Interviewer: The target is a PH domain-containing protein from Flavobacterium aquatile: MPFLVITKKKATKRKNKLKILTHSVQKMNGAIYKNEFWNHYGIGLDKTNKMLYFSTQSEEENSYEVINLKSIITCSVIKKQDNSNSITGLGLQLDFTDKSKPTVYLSFYERDKNIVLVNELDLIQRWSTTINEQLS

The starting design is a 75-residue minibinder: SNLSPAEQAKRERRIRLFKPHFRKLIRQLREGTAPVASVRDQFAQAVDHAKAVGLADHPEIKALIEEVERLLAAQ

Modelled complex:
């Protein structure tokens, strides 16, 4: 596939992810405080309603998982490694105050889906900080 | 091979991910559109990953790896 075609397809996917995020946040009468897109992921934070939006798909309006941060007690960075200490996965674990609810895992990087780790370590640390600032 | 159909499908998906990645590094080196240090790091990770999943000796992937090595040696 030609480079120009790949670049335009990537830009179109990011525009669509932003449209879906914006629509979802507006339906909740919120405002996007921060958002980022990388590979096939999208994340957004609405500080007004303390709602976190996360997606691993580049299409479809209702593809964002919505997490009410008012219900979350901890946000932890999870680093998965193989026997050689190579990072195989990076994600955020969100634990509910209500212990009966299963934890949520937001995958930022999976080696089986993205063959190299580029900026995901910096990215996940920044979002961990941003999210933790919103927790009570 | 002795791989199940699901394992074969996973292997084919990985091959389809590795090829464009190495082609991107080749293009970046030929055109000078990325820092060489960044290309070296991504290449080293991709090669280690290919070895970990048994694809470093796949003929098409091996050929791409060798081309990146040639271009890096010429820097």

Where do they meet?

Designer: Mainly along target residues 111 to 118, where a helix carrying Arg111, Asp112, Lys113 and Asn114 gives way to a hydrophobic loop of Ile115, Val116, Leu117 and Val118. The target's Phe3 and Lys10 also lie at the site, which the binder meets with its first and second helices. All structures and outcomes here are computed predictions, with no binding measured.

Interviewer: Call the best design so far the parent. What about lysine in place of its His21 and tyrosine in place of His49?

Designer: His21, in the first helix, rests on target Ile115 and Val116. His49, in the second, contacts target Arg111 and Ile115 and hydrogen-bonds to the latter's backbone. Predicted binding is weaker. The variant has no reliable pose, and neither substitution can be singled out.

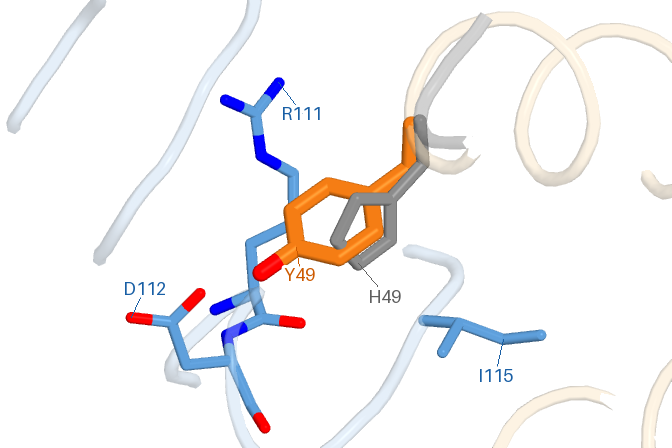
Tyrosine (orange) in place of His49 (gray), overlaid on the parent's pose, with target Arg111, Asp112 and Ile115 (blue). Dashes in these pictures mark polar contacts in a single prediction; the description keeps to bonds found in a majority of the models.

Interviewer: And arginine in place of Leu17, serine in place of Thr33 and tyrosine in place of His49?

Designer: Leu17, in the first helix, lies against target Lys113 and Ile115, and His49 against Arg111 and Ile115. Thr33, in a loop, has no lasting contact. This variant ranks lower, with a placement too uncertain to show why.

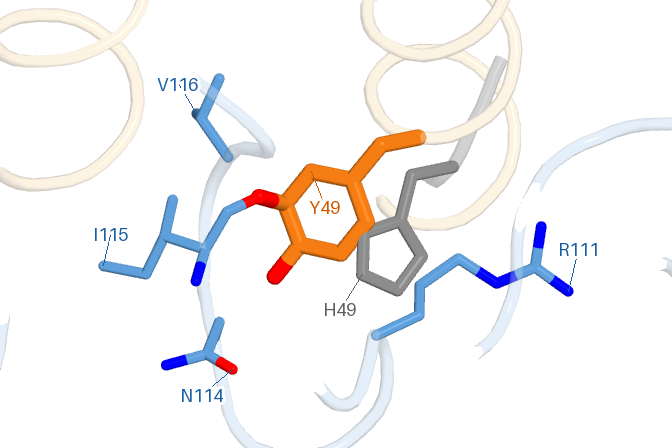
Tyrosine in place of His49, with target Arg111, Asn114, Ile115 and Val116.

Interviewer: What about lysine in place of Arg27 and tyrosine in place of Ala52?

Designer: Arg27, in the first helix, contacts target Phe3; Ala52, in the second, grazes target Arg111. The predicted effect is negative. No clear pose emerges, though tyrosine might be too bulky there, or lysine might cover the aromatic ring less well.

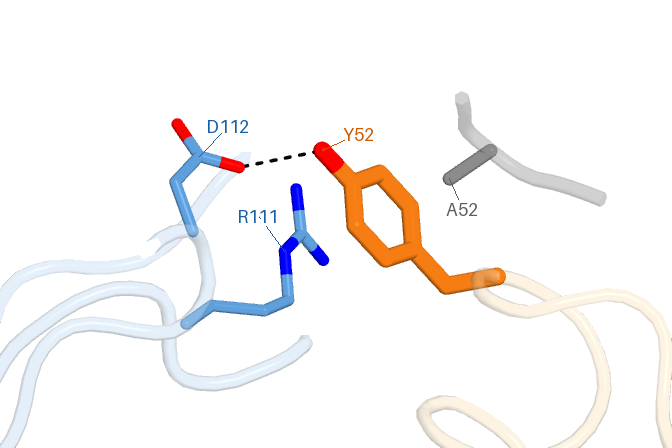
Tyrosine in place of Ala52, with target Arg111 and Asp112.

Interviewer: Arginine in place of Leu17 and tyrosine in place of His49, leaving Thr33 alone?

Designer: Both original residues touch target Ile115. This is a poorer predicted binder, with no dependable pose, so the pair does badly even without the loop substitution.

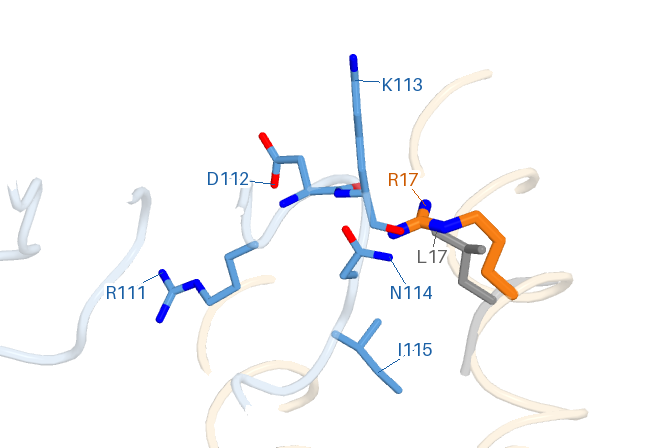
Arginine in place of Leu17, overlaid on the parent's pose, with target Arg111 through Ile115.

Interviewer: Suppose arginine in place of Leu17 comes with lysine in place of His21.

Designer: Together, the old residues cover target Lys113, Ile115 and Val116. The pair is predicted to diminish binding, and the new contacts are too uncertain to supply a reason.

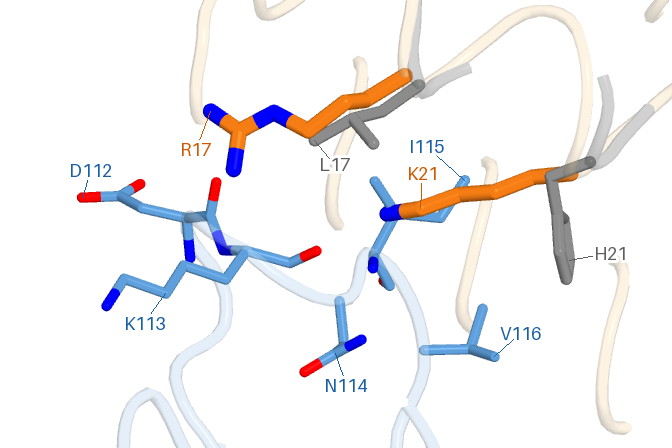
Arginine in place of Leu17 and lysine in place of His21, overlaid on the parent's pose, with target Asp112 through Val116.

Interviewer: How about methionine in place of Phe18 and valine in place of Arg27?

Designer: Phe18, in the first helix, leans on target Ile115, and Arg27 on target Phe3. Predicted binding is weaker, and the pose is unresolved. Lost packing at either position could be responsible.

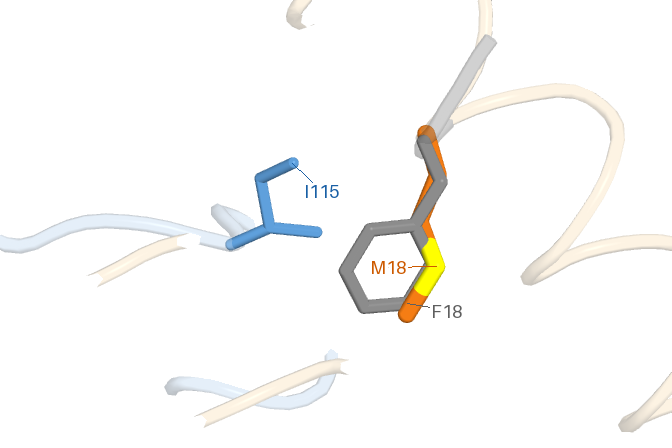
Methionine in place of Phe18, overlaid on the parent's pose, with target Ile115.

Interviewer: And isoleucine in place of Val39 with tyrosine in place of His49?

Designer: Val39, in the second helix, has no persistent contact, while His49 holds target Arg111 and Ile115. This variant ranks higher and becomes the parent. Tyr49 keeps that packing and trades the Ile115 backbone hydrogen bond for one to target Asp112, plausibly through its longer reach. Ile39 makes no lasting contact but might help the binder's own packing, so the credit cannot be assigned.

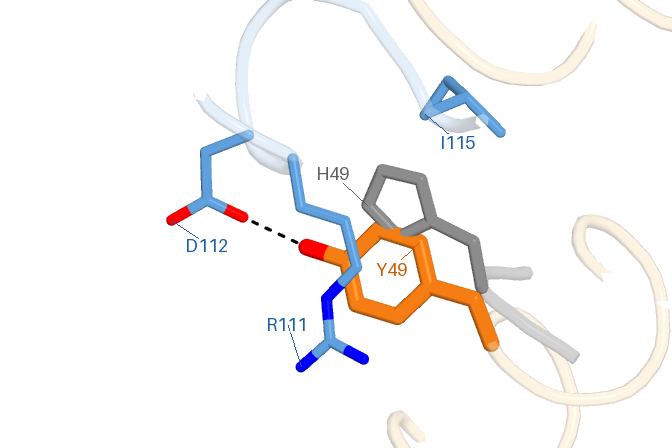
Tyrosine in place of His49, with target Arg111, Asp112 and Ile115.

Interviewer: What comes of phenylalanine in place of Asp41 and methionine in place of Gln42?

Designer: Both are in the second helix, where Asp41 brushes target Leu117 and Gln42 lies on Val116 and Val118. Predicted binding is far weaker, with no trustworthy pose. Adding hydrophobic side chains beside a hydrophobic loop is apparently not enough.

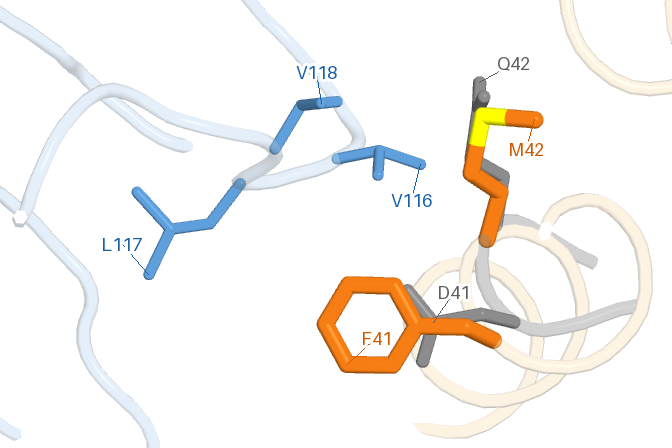
Phenylalanine in place of Asp41 and methionine in place of Gln42, with target Val116, Leu117 and Val118.

Interviewer: Serine in place of Arg14 and leucine in place of Ala46?

Designer: Arg14, in the first helix, forms a salt bridge with target Asp112. Ala46, in the second, just reaches target Ile115 and Val116. The predicted effect is strongly negative. The pose is uncertain, but serine cannot keep the salt bridge and leucine may crowd the loop; either could explain it.

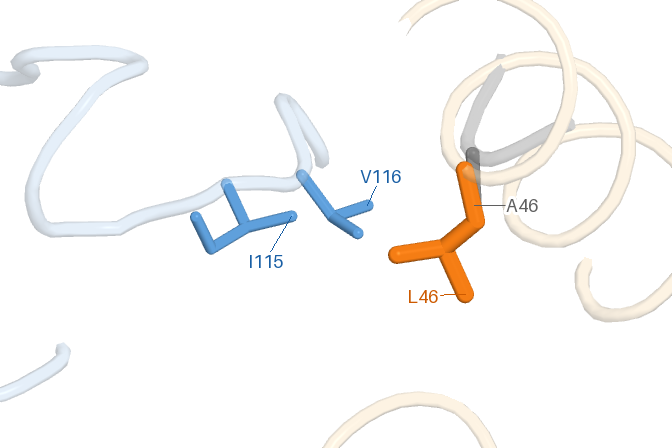
Leucine in place of Ala46, with target Ile115 and Val116.

Interviewer: What about histidine in place of Phe18 and serine in place of Ala46?

Designer: Phe18 sits against target Ile115, and Ala46 skims Ile115 and Val116. This is a much poorer predicted binder, without a settled pose. Both replacements are more polar, which may suit those nonpolar neighbours badly.

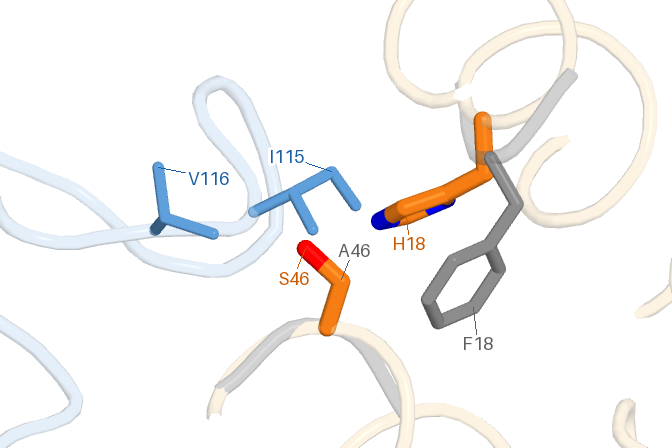
Histidine in place of Phe18 and serine in place of Ala46, overlaid on the parent's pose, with target Ile115 and Val116.

Interviewer: And arginine in place of Leu17 with methionine in place of Phe18?

Designer: Both old residues contact target Ile115, and Leu17 also meets Lys113. The pair is predicted to boost binding and is carried forward. Arg17 stays against target Lys113 and hydrogen-bonds to the Asp112 backbone, while Met18 only grazes Ile115. The binder's His21 gains a hydrogen bond to the backbone of target Asn114, and Tyr49 now rests against Asp112. These gains may outweigh the lost packing. Both substitutions appear in earlier, lower-ranking variants, so context seems to matter.

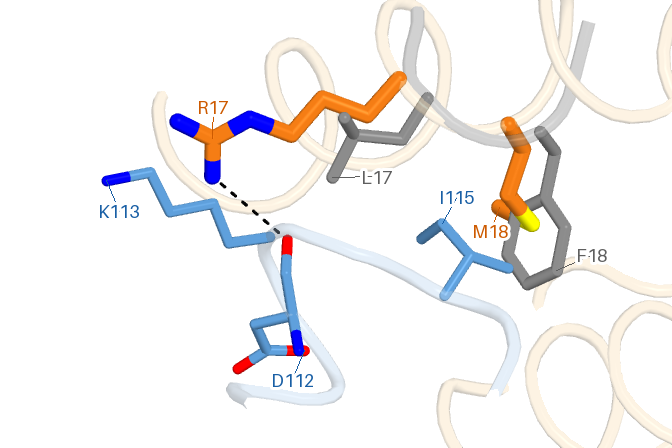
Arginine in place of Leu17 and methionine in place of Phe18, with target Asp112, Lys113 and Ile115.

Interviewer: What does arginine in place of Lys51 do?

Designer: Lys51, in the second helix, has no regular partner on the target. Predicted binding is essentially unchanged, and the parent stays. Arginine finds no partner either and keeps the charge, which probably explains the indifference.

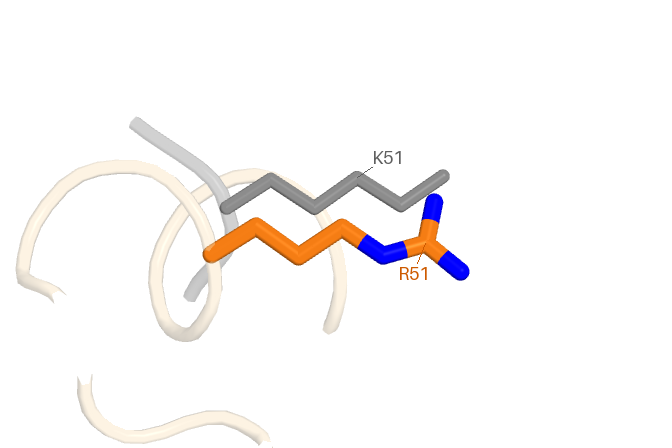
Arginine in place of Lys51, with no target residue close enough to draw.

Interviewer: Tyrosine in place of Gln42, isoleucine in place of Gln45 and phenylalanine in place of Ala46?

Designer: These second-helix residues all meet target Val116, Ala46 only lightly. Gln45 also contacts target Leu117 and hydrogen-bonds to its backbone. The variant ranks far lower and cannot be placed reliably. Isoleucine's side chain cannot make that bond, and the rings may be too large.

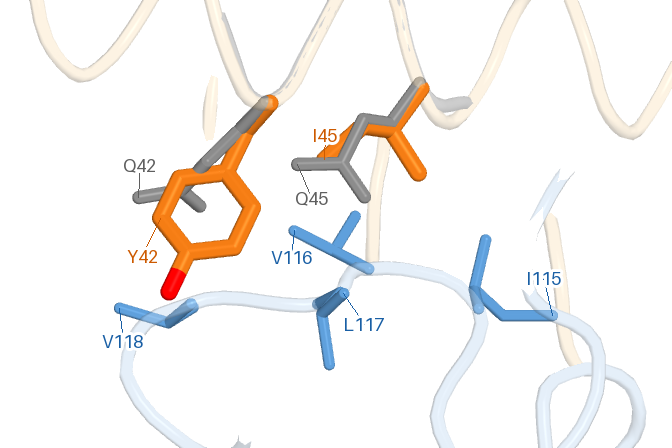
Isoleucine in place of Gln45 and tyrosine in place of Gln42, overlaid on the parent's pose, with target Ile115 through Val118.

Interviewer: How about alanine in place of Pro20?

Designer: Pro20, in the first helix, makes no sustained target contact. Predicted binding is weaker. Alanine makes none either, but neighbouring His21 loses its hydrogen bond to target Asn114 and its packing against Ile115. Proline may shape the helix in a way that positions this histidine.

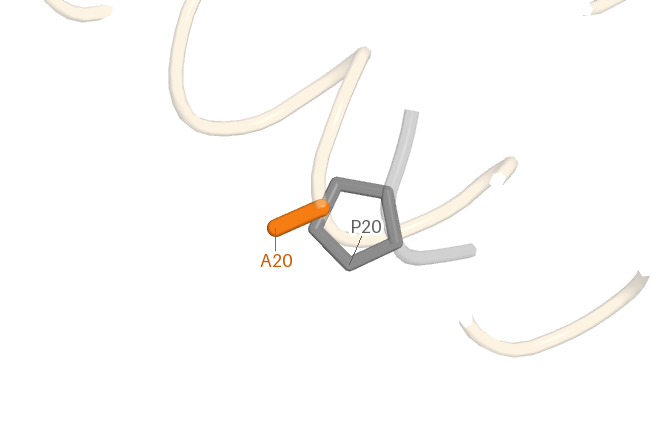
Alanine in place of Pro20, with no target residue close enough to draw.

Interviewer: And isoleucine in place of Arg17 with leucine in place of Gln45?

Designer: Besides packing, Arg17 hydrogen-bonds to the target backbone at Asp112, and Gln45 at Leu117. The pair is predicted to diminish binding sharply. No clear pose remains, possibly because neither new side chain can supply those bonds.

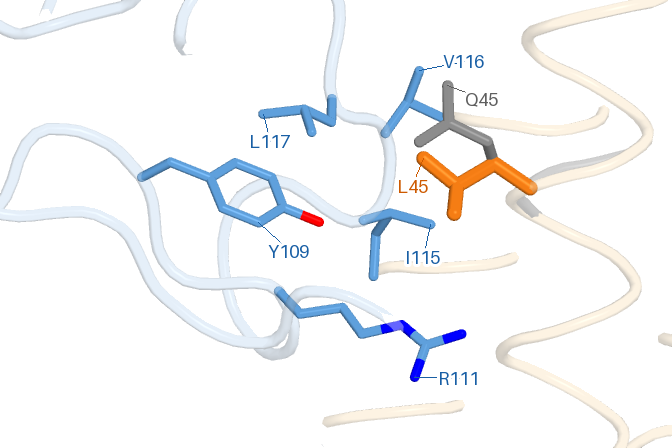
Leucine in place of Gln45, overlaid on the parent's pose, with target residues including Ile115, Val116 and Leu117.

Interviewer: What about serine in place of Ala52?

Designer: Ala52 makes glancing contact with target Arg111. The predicted effect is positive, and serine joins the parent. It touches Arg111 just as lightly, so the contacts do not explain the gain.

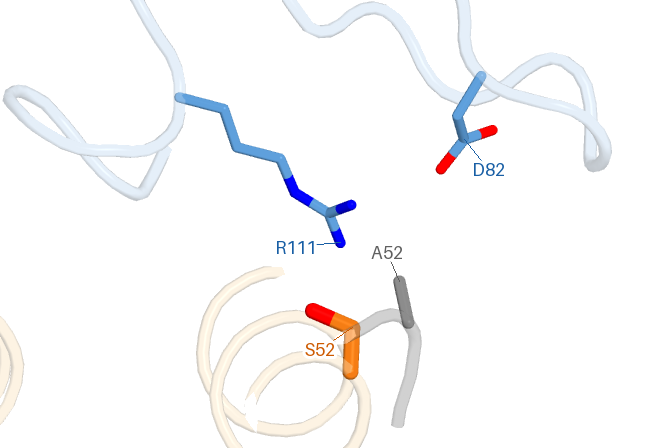
Serine in place of Ala52, with target Asp82 and Arg111.

Interviewer: Phenylalanine in place of Met18, alanine in place of Pro20 and lysine in place of His21?

Designer: Met18 brushes target Ile115, and Pro20 has no lasting contact. His21 rests on target Ile115 and Val116 and bonds to the Asn114 backbone. This is a better predicted binder, and all three are kept. Phe18 restores packing against Ile115, while Lys21 covers Ile115 and Val116 without the hydrogen bond. Ala20 still has no partner. The binder's Arg17 gains a salt bridge to target Asp112 and contact with Ile115, although its Lys24 now lies near the like-charged target Lys10. Fuller coverage of Ile115 may help, and proline may matter less once His21 is gone, but no substitution is isolated.

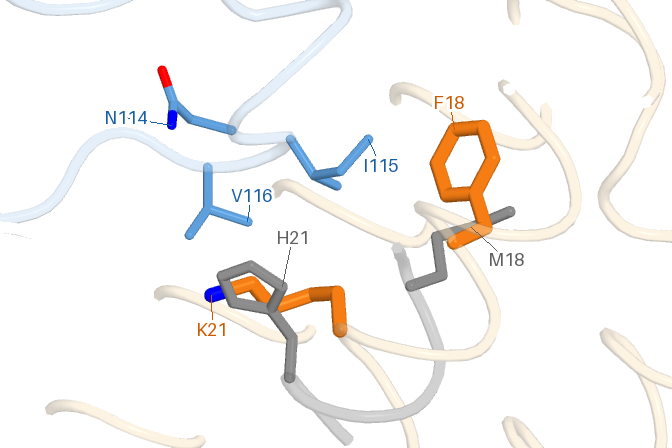
Lysine in place of His21 and phenylalanine in place of Met18, with target Asn114, Ile115 and Val116.

Interviewer: And histidine in place of Tyr49?

Designer: Tyr49 lies against target Arg111, Asp112 and Ile115. Predicted binding is far weaker, with no reliable pose, so tyrosine stays. This single reversal shows that it matters in this parent, probably because its larger ring spans the junction of the target's helix and loop.

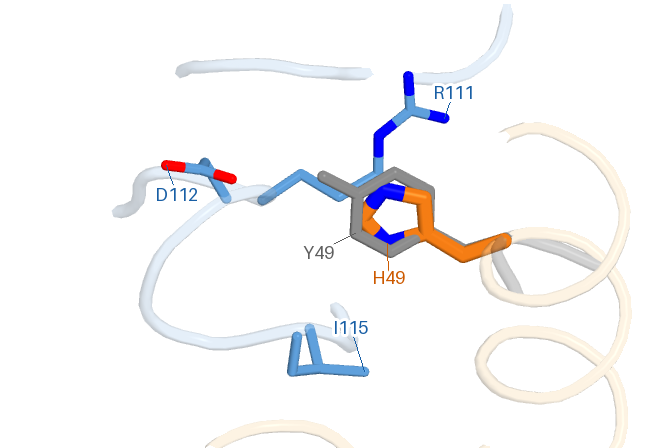
Histidine in place of Tyr49, overlaid on the parent's pose, with target Arg111, Asp112 and Ile115.

Interviewer: Which design is best overall?

Designer: The current parent: SNLSPAEQAKRERRIRRFKAKFRKLIRQLREGTAPVASIRDQFAQAVDYAKSVGLADHPEIKALIEEVERLLAAQ

It differs from the start by Arg17, Ala20, Lys21, Ile39, Tyr49 and Ser52. Its predicted binding is far stronger, and its interface is modelled with confidence.

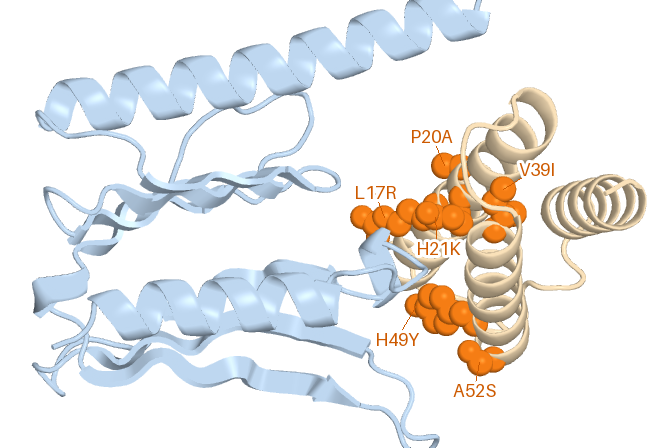
The final complex, with the target pale blue, the binder pale orange and side chains that differ from the start as orange spheres.

Interviewer: So what does this target want from a binder?

Designer: The predictions favor packing around target Ile115 and Val116, together with polar partners for Asp112 and the backbone. On the binder's first helix, that means Arg14 and Arg17 for salt bridges to Asp112, Phe18 against Ile115, and the long chain of Lys21 across Ile115 and Val116. On the second, it means Gln42 against target Val116 and Val118, Gln45 bonding to the Leu117 backbone, and a small Ala46. Tyr49 and Ser52 have the most direct support, each from a single substitution.

The predictions disfavor histidine at binder position 49, and variants that trade the arginines at 14 and 17 or the glutamines for short or hydrophobic residues, or that enlarge Ala46. Apart from the histidine, those warnings come from combined substitutions, so they are less certain for any one position. The binder's Lys24 and Arg27 remain near target Lys10, a possible repulsion whose cost is unknown.